Engineer: The site mixes small nonpolar patches with acidic side chains and an arginine-rich stretch. How does an antibody Fv satisfy all three? The target is primosomal replication protein N from a Burkholderiaceae bacterium.

Target sequence: MNQLRIRGKPVAKSALRYTPAGIAVLEASFAHEATVTEAAAERTLTFEFAAIALGAVAQALDREPLGKPMTLEGFIAPRTRRSTRLVMHITEFKITD

Starting Fv: VH: QVQLQQPGAELVKPGASVKLSCKASGYTFTSLYMHWVKQRPGRGLEWIGRIASVIGTTAYNEKFKSKATLTVDKPSSTAYMALSSLTSADSAVYYCARLWWFFLESYLYWGQGTTLTVSS VL: QAVVTQESALTTSPGETVTLTCRSSTGAITEDNDANWVQEKPDHLFTGLIGGTSNRIPGVPARFSGSLIGDKAALTITGGQTEDEAIYFCALDFDKHLVFGGGTKLTVL

Backbone model:
């Protein structure tokens, strides 16, 4: 299983681009801030992460203005086959208040 | 295409502050990062920092954290760099450079630079 | 802090192939460093050539190519021309911070 759910707000995004097969691609960076409990202690997390969306999700995300908080769902994968950096592949998102 | 317009020159006195501008023309100012770079003769290129255009999140080279402040004005599609407490060491050409993404690849598009002269 | 090192100067001739390199003090350069190559011509004229290690920026002549060779990033000019005489900088991404090399002066005789 490879499923990730995270809240973030988009701080940067590419224009829509298309694969040779005609699939829409959008690349984005999200800011995340949260307080989590780990081993009975609270920790504050603040970081940015890279994300990509394909197809209809890319088109939908392209229409959203930057800065709006979202709940993102998807999976993680290496940036490239040789990369040690992970990228979130967004399969679904919802605007959060 | 993307165009980055910077004033050609600025002349300021030591101890003053200056606010350098970089106006983006083209469709996507609000979706990209803007980088700022300093060039002095014999010193190569130094990265100052970057700013995301919408929420104003910044990252700085530690060397410039107390010298430079990056801001954006979304309505005018203009990025700004304020430099404080100017000295002759701040005399340089300052570039804005826009980061593009394409399928997780990045490209830099450069402005023509502003020559800042700090003279007594 | 990472130090990025380039050859200070290289000489080539029209029609020859020349390779410029870029090395990091922190270890091998990988695709995650998003190596960028930029050309400076007289009067501070900066033109981007390569981004993301190997991707030519649109409009850049095909004689420019980027790659990873061993632990280094490389810019190769295949069949160099007299107008390619310039200073070439590499820029590496270290966790969203850029570090520039010192630049390589390419002379074409």

Analyst: Every structure and outcome here is computed, not measured. Numbering is sequential along each chain, and residues without a heavy-chain or light-chain label are the target's.

Engineer: Take heavy-chain leucine 32 to histidine, phenylalanine 102 to tryptophan, phenylalanine 103 to isoleucine and leucine 104 to phenylalanine. The first two graze Lys13 and Glu27, respectively. The others hydrogen-bond to Glu27 through their backbones and rest on Ile52 and Glu27, respectively.

Analyst: This mutant ranks far higher and becomes the parent, the design to beat. Heavy-chain Trp102 covers Ala12, Lys13, Ser14, Glu27 and Ala28, heavy-chain Ile103 meets Glu27 and Arg79, and heavy-chain Phe104 reaches Arg17. The broad indole plausibly helps, but no swap is isolated.

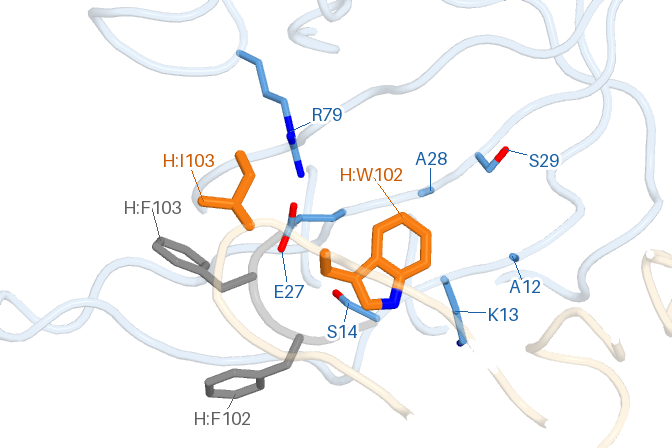
Heavy-chain phenylalanine 102 to tryptophan and phenylalanine 103 to isoleucine near Ala12, Glu27 and Arg79, overlaid on the new pose, with old side chains gray, new ones orange and target residues blue. Dashes in these pictures mark polar contacts in a single prediction; a bond that most other predictions lack is treated as absent in the text.

Engineer: What about light-chain glutamate 31 to arginine and aspartate 34 to tryptophan? The glutamate hydrogen-bonds to Thr80, and the aspartate salt-bridges Arg79 and Arg85.

Analyst: Predicted binding is reduced. Those interactions go, and both new residues contact Arg79. Trading two acids for a cation and a bulky ring probably suits this basic patch poorly.

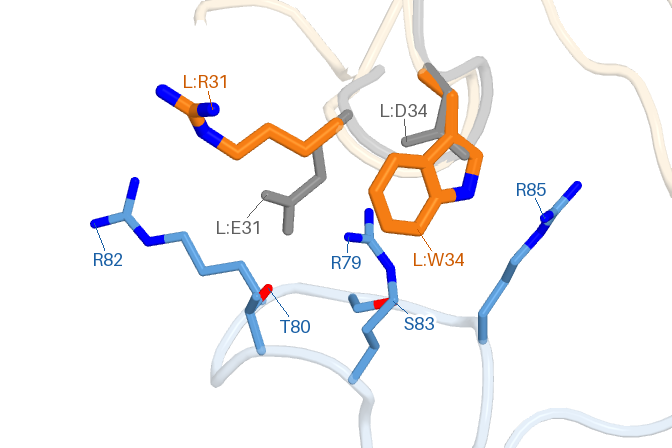
Light-chain glutamate 31 to arginine and aspartate 34 to tryptophan near Arg79, Thr80 and Arg85.

Engineer: Consider heavy-chain tyrosine 107 to serine with light-chain aspartate 32 to glutamine. The tyrosine brushes Ala15, while the aspartate hydrogen-bonds to Ser83, Thr84 and Arg85.

Analyst: The pair is superior by the score, so both carry forward. The glutamine keeps bonds to Thr84 and Arg85 but loses Ser83, and the serine makes no lasting contact. Heavy-chain Trp101 and Glu105 gain contacts with Arg79 and Ser14, respectively, so their loop may settle differently.

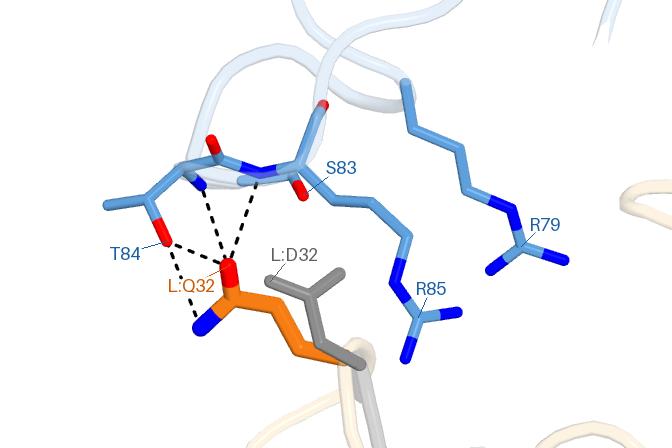
Light-chain aspartate 32 to glutamine beside Ser83, Thr84 and Arg85.

Engineer: And heavy-chain valine 54 to tryptophan? The valine nestles against Val11, Leu66 and Gly67.

Analyst: It ranks far lower, with no reliable binding arrangement. The indole is probably too large for that nonpolar niche.

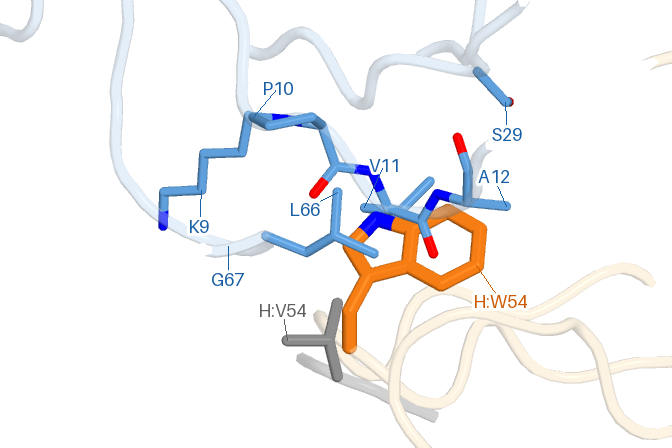
Heavy-chain valine 54 to tryptophan near Val11, Leu66 and Gly67, overlaid on the parent's pose.

Engineer: Suppose we combine heavy-chain arginine 50 to histidine, alanine 52 to phenylalanine and phenylalanine 104 to lysine with light-chain aspartate 93 to tryptophan. In order, the originals salt-bridge Glu48, touch Val11, contact Arg17, Val25 and Glu27, and salt-bridge Arg85.

Analyst: Predicted binding is greatly reduced, and the complex is uncertain. Lost ion pairs, crowding or a lysine beside Arg17 could each contribute.

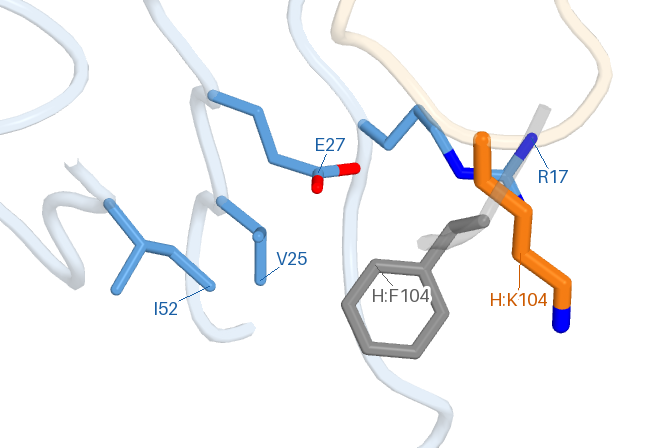
Heavy-chain phenylalanine 104 to lysine near Arg17, Val25 and Glu27, overlaid on the parent's pose.

Engineer: How does heavy-chain tyrosine 33 to lysine fare? The tyrosine lies against Val11 and Ala12 and hydrogen-bonds to Ser29 and Glu48.

Analyst: It is far inferior by the score, without a dependable pose. Lysine could pair with Glu48, but apparently cannot replace a ring that both packs and positions a hydroxyl.

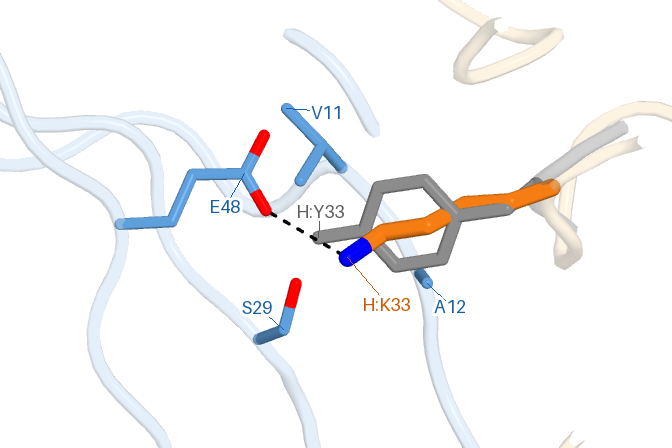
Heavy-chain tyrosine 33 to lysine near Val11, Ala12, Ser29 and Glu48.

Engineer: Heavy-chain threonine 57 only skims Glu48. What does threonine 57 to asparagine do?

Analyst: Predicted binding is essentially unchanged, so the parent stays. The amide bonds to Glu48, while heavy-chain Tyr33 loses contact with Val11. An extra hydrogen bond may merely replace one to water.

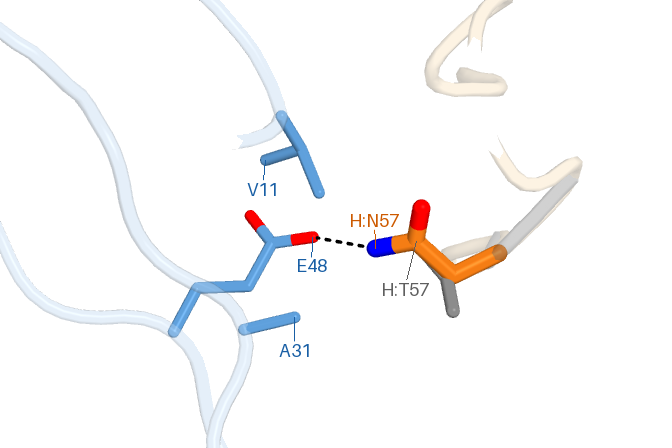
Heavy-chain threonine 57 to asparagine near Val11 and Glu48.

Engineer: Take light-chain aspartate 34 to histidine, at the position that pairs with Arg79 and Arg85.

Analyst: The mutant ranks about level and is not kept. Histidine rests against Arg79 without either salt bridge. Those bridges seem replaceable, so their loss alone probably doesn't explain the earlier light-chain double swap.

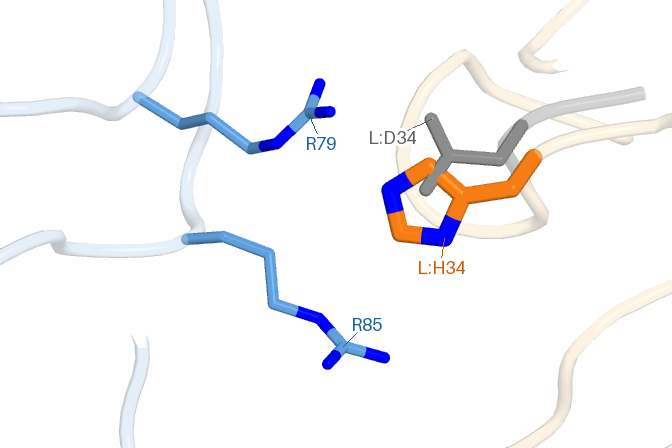
Light-chain aspartate 34 to histidine beside Arg79 and Arg85.

Engineer: What of heavy-chain phenylalanine 104 to valine with light-chain lysine 96 to arginine? The ring lies on Arg17 and Val25, and the lysine grazes Glu48.

Analyst: That ranks lower. Valine touches Val25 and Glu27 but no longer Arg17. The new arginine bonds to Ser29 yet sits close to Arg85. Lost packing or charge repulsion could be responsible.

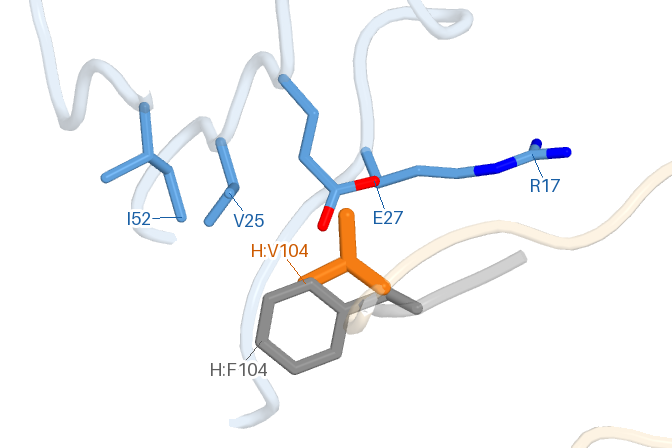
Heavy-chain phenylalanine 104 to valine near Arg17, Val25 and Glu27.

Engineer: Consider light-chain glutamine 32 to aspartate, the starting residue. The glutamine bonds to Thr84 and Arg85.

Analyst: Predicted binding is improved, giving a new parent. Aspartate regains the Ser83 bond and packs against Ser83 and Arg85, so a short acid seems to fit this loop. The earlier gain therefore points to heavy-chain Ser107, which stays, though it has no direct contact to explain it.

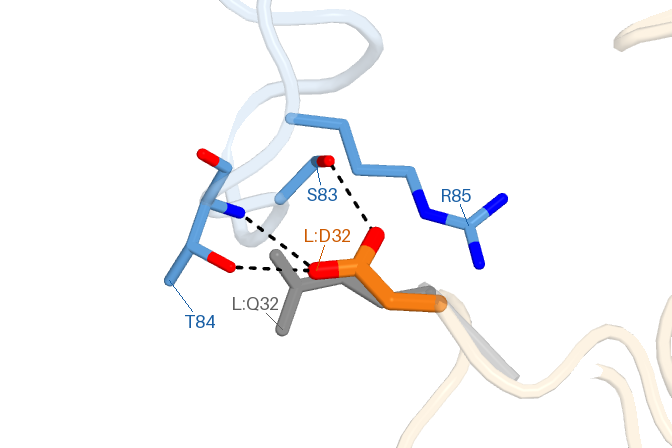
Light-chain glutamine 32 to aspartate beside Ser83, Thr84 and Arg85.

Engineer: Now combine heavy-chain serine 31 to threonine and valine 54 to aspartate with light-chain aspartate 34 to tyrosine and aspartate 95 to proline. In order, the originals bond to Lys13's backbone, occupy the Val11 niche, pair with Arg79 and Arg85, and brush Arg85.

Analyst: This mutant is far inferior by the score and has no convincing placement. Charge in the nonpolar niche is one suspect, but the swaps cannot be separated.

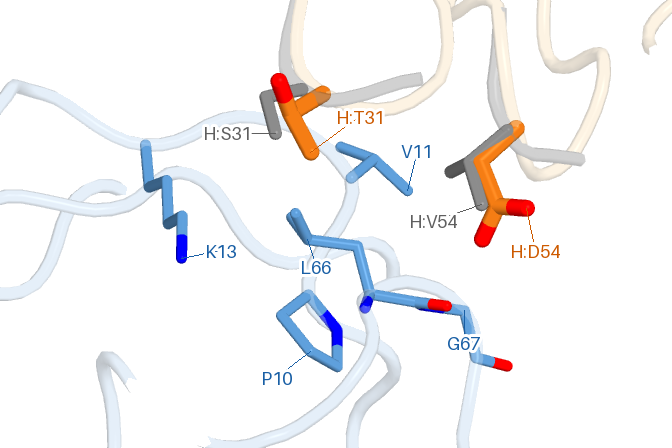
Heavy-chain serine 31 to threonine and valine 54 to aspartate near Val11, Lys13 and Leu66, overlaid on the parent's pose.

Engineer: And light-chain aspartate 32 to tyrosine? The aspartate bonds to Ser83, Thr84 and Arg85.

Analyst: Predicted binding is reduced. Only packing and a backbone bond with Arg85 persist, suggesting that a ring cannot make up for the polar network.

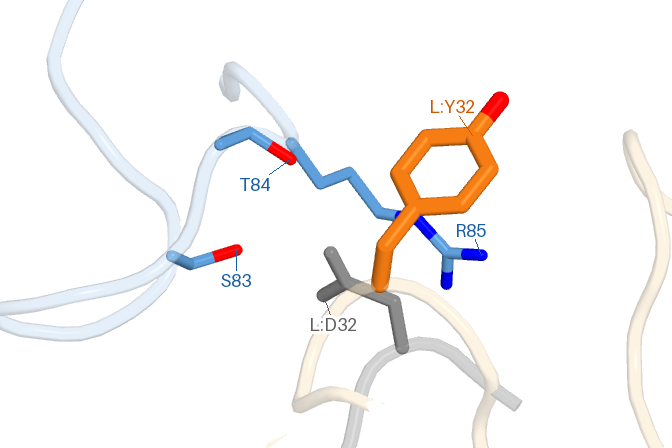
Light-chain aspartate 32 to tyrosine beside Ser83, Thr84 and Arg85.

Engineer: Pair heavy-chain tryptophan 102 to glutamate with light-chain aspartate 32 to isoleucine. The indole spans Ala12 to Ser14 and Glu27 to Ser29, and the aspartate holds that same network.

Analyst: Together they rank far lower. The glutamate salt-bridges Arg79, but gives up most of the packing and sits near the like-charged Glu27. Isoleucine loses Ser83 and Thr84. Both changes probably cost something.

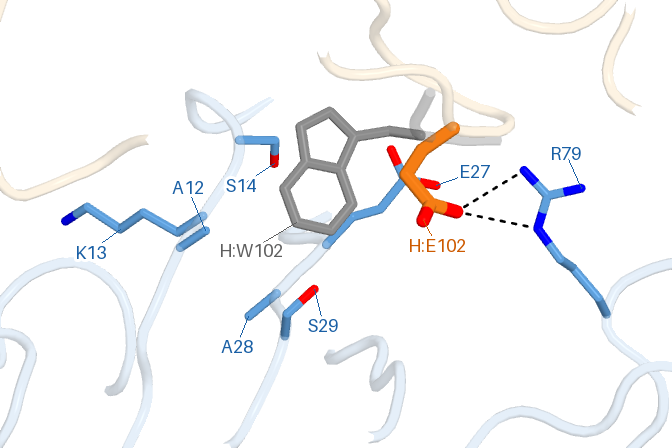
Heavy-chain tryptophan 102 to glutamate near Ala12, Glu27 and Arg79.

Engineer: What happens with heavy-chain phenylalanine 104 to tryptophan? The phenylalanine touches Arg17 and Val25, and its backbone bonds to Glu27.

Analyst: Predicted binding is about the same, and the parent stands. Tryptophan packs against all three but loses the backbone bond. Either aromatic seems to fit.

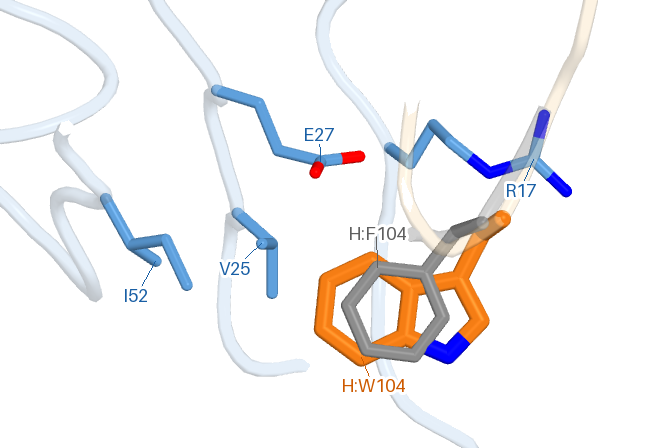
Heavy-chain phenylalanine 104 to tryptophan near Arg17, Val25 and Glu27.

Engineer: Take heavy-chain tyrosine 33 to serine, isoleucine 55 to tyrosine and isoleucine 103 to valine, plus light-chain glutamate 31 to isoleucine. In order, the originals link Val11, Ala12, Ser29 and Glu48, touch Val11, contact Glu27 and Arg79, and bond to Thr80.

Analyst: Predicted binding is sharply reduced, with no trustworthy pose. Removing heavy-chain Tyr33 could be enough, given the lysine result, though the others may contribute.

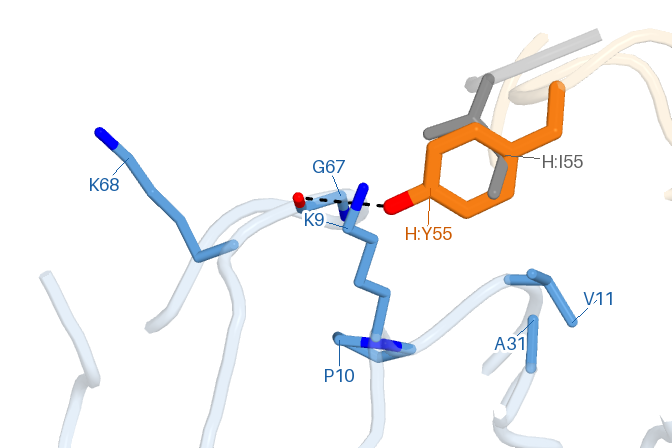
Heavy-chain isoleucine 55 to tyrosine near Pro10, Val11 and Gly67.

Engineer: How about heavy-chain tryptophan 101 to phenylalanine, isoleucine 103 to proline, phenylalanine 104 to leucine and serine 107 to leucine? The tryptophan has a backbone bond with Arg79, the next two have them with Glu27, and the serine has no stable contact.

Analyst: The mutant is inferior by the score. Those bonds disappear, the proline meets Ala50, and heavy-chain Leu104 takes over Ala12 and Lys13 from heavy-chain Trp102. Proline lacks a backbone NH and may help shift the loop, but it is not isolated.

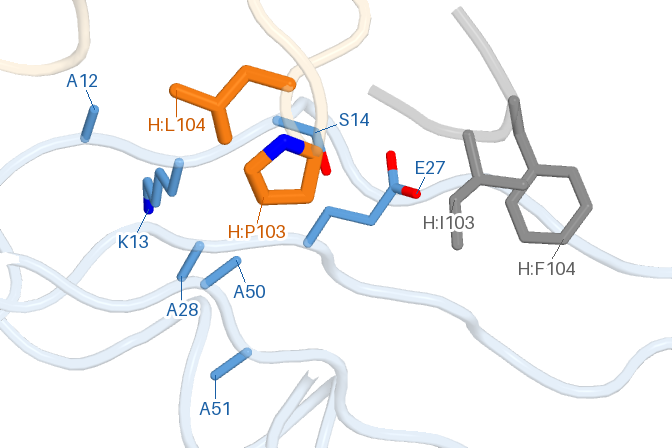
Heavy-chain isoleucine 103 to proline and phenylalanine 104 to leucine near Ala12, Glu27 and Ala50, overlaid on the new pose.

Engineer: And heavy-chain phenylalanine 104 to glycine with glutamate 105 to aspartate? The ring covers Arg17 and Val25, while the glutamate touches Ser14 and bonds to Ala15's backbone.

Analyst: It ranks far lower. Glycine only skims Glu27, and the shorter acid hardly reaches Ser14 or Ala15. Less packing and a floppier loop are likely causes.

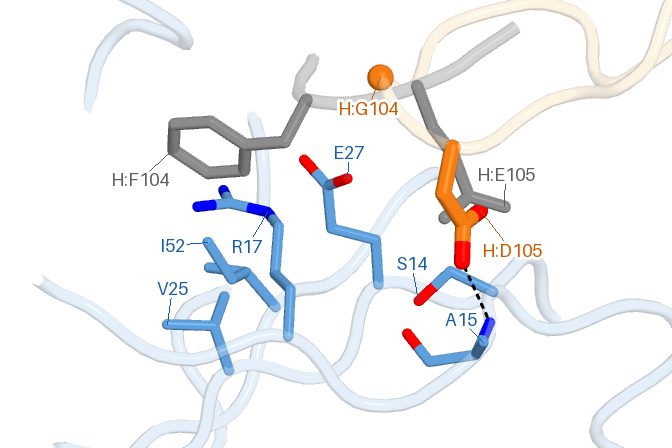
Heavy-chain phenylalanine 104 to glycine and glutamate 105 to aspartate near Ser14, Ala15, Arg17 and Val25.

Engineer: Which design leads overall?

Analyst: The parent with heavy-chain His32, Trp102, Ile103, Phe104 and Ser107, and light-chain Asp32 restored. It ranks far higher than the start, with a confidently modelled interface.

Final Fv: VH: QVQLQQPGAELVKPGASVKLSCKASGYTFTSHYMHWVKQRPGRGLEWIGRIASVIGTTAYNEKFKSKATLTVDKPSSTAYMALSSLTSADSAVYYCARLWWWIFESSLYWGQGTTLTVSS VL: QAVVTQESALTTSPGETVTLTCRSSTGAITEDNDANWVQEKPDHLFTGLIGGTSNRIPGVPARFSGSLIGDKAALTITGGQTEDEAIYFCALDFDKHLVFGGGTKLTVL

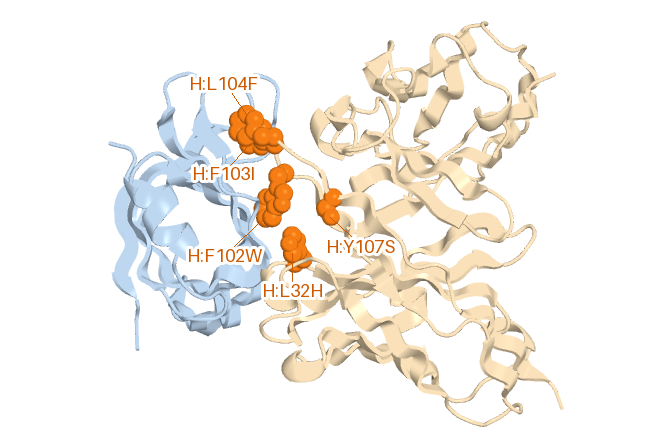
The whole final complex, target pale blue and binder pale orange, with side chains that differ from the start as orange spheres.

Engineer: So what does this target want?

Analyst: On the heavy chain, the predictions favor Tyr33 between Val11 and Glu48, a compact nonpolar residue at 54, and an aromatic at 104 over Arg17 and Val25. They also favor heavy-chain Trp102 across the Ala12 and Glu27 surface, with neighboring backbone bonds to Glu27, though that evidence comes from combined swaps. Serine is preferred to tyrosine at heavy-chain 107. Ser83, Thr84 and Arg85 favor the short acid of light-chain Asp32, while light-chain 34 tolerates histidine.

The predictions disfavor bulk at heavy-chain 54, losing the heavy-chain Tyr33 ring, and hydrophobic residues at light-chain 32. Less certainly, they argue against placing like charges beside Glu27 or the arginines, and against proline at heavy-chain 103 or glycine at heavy-chain 104.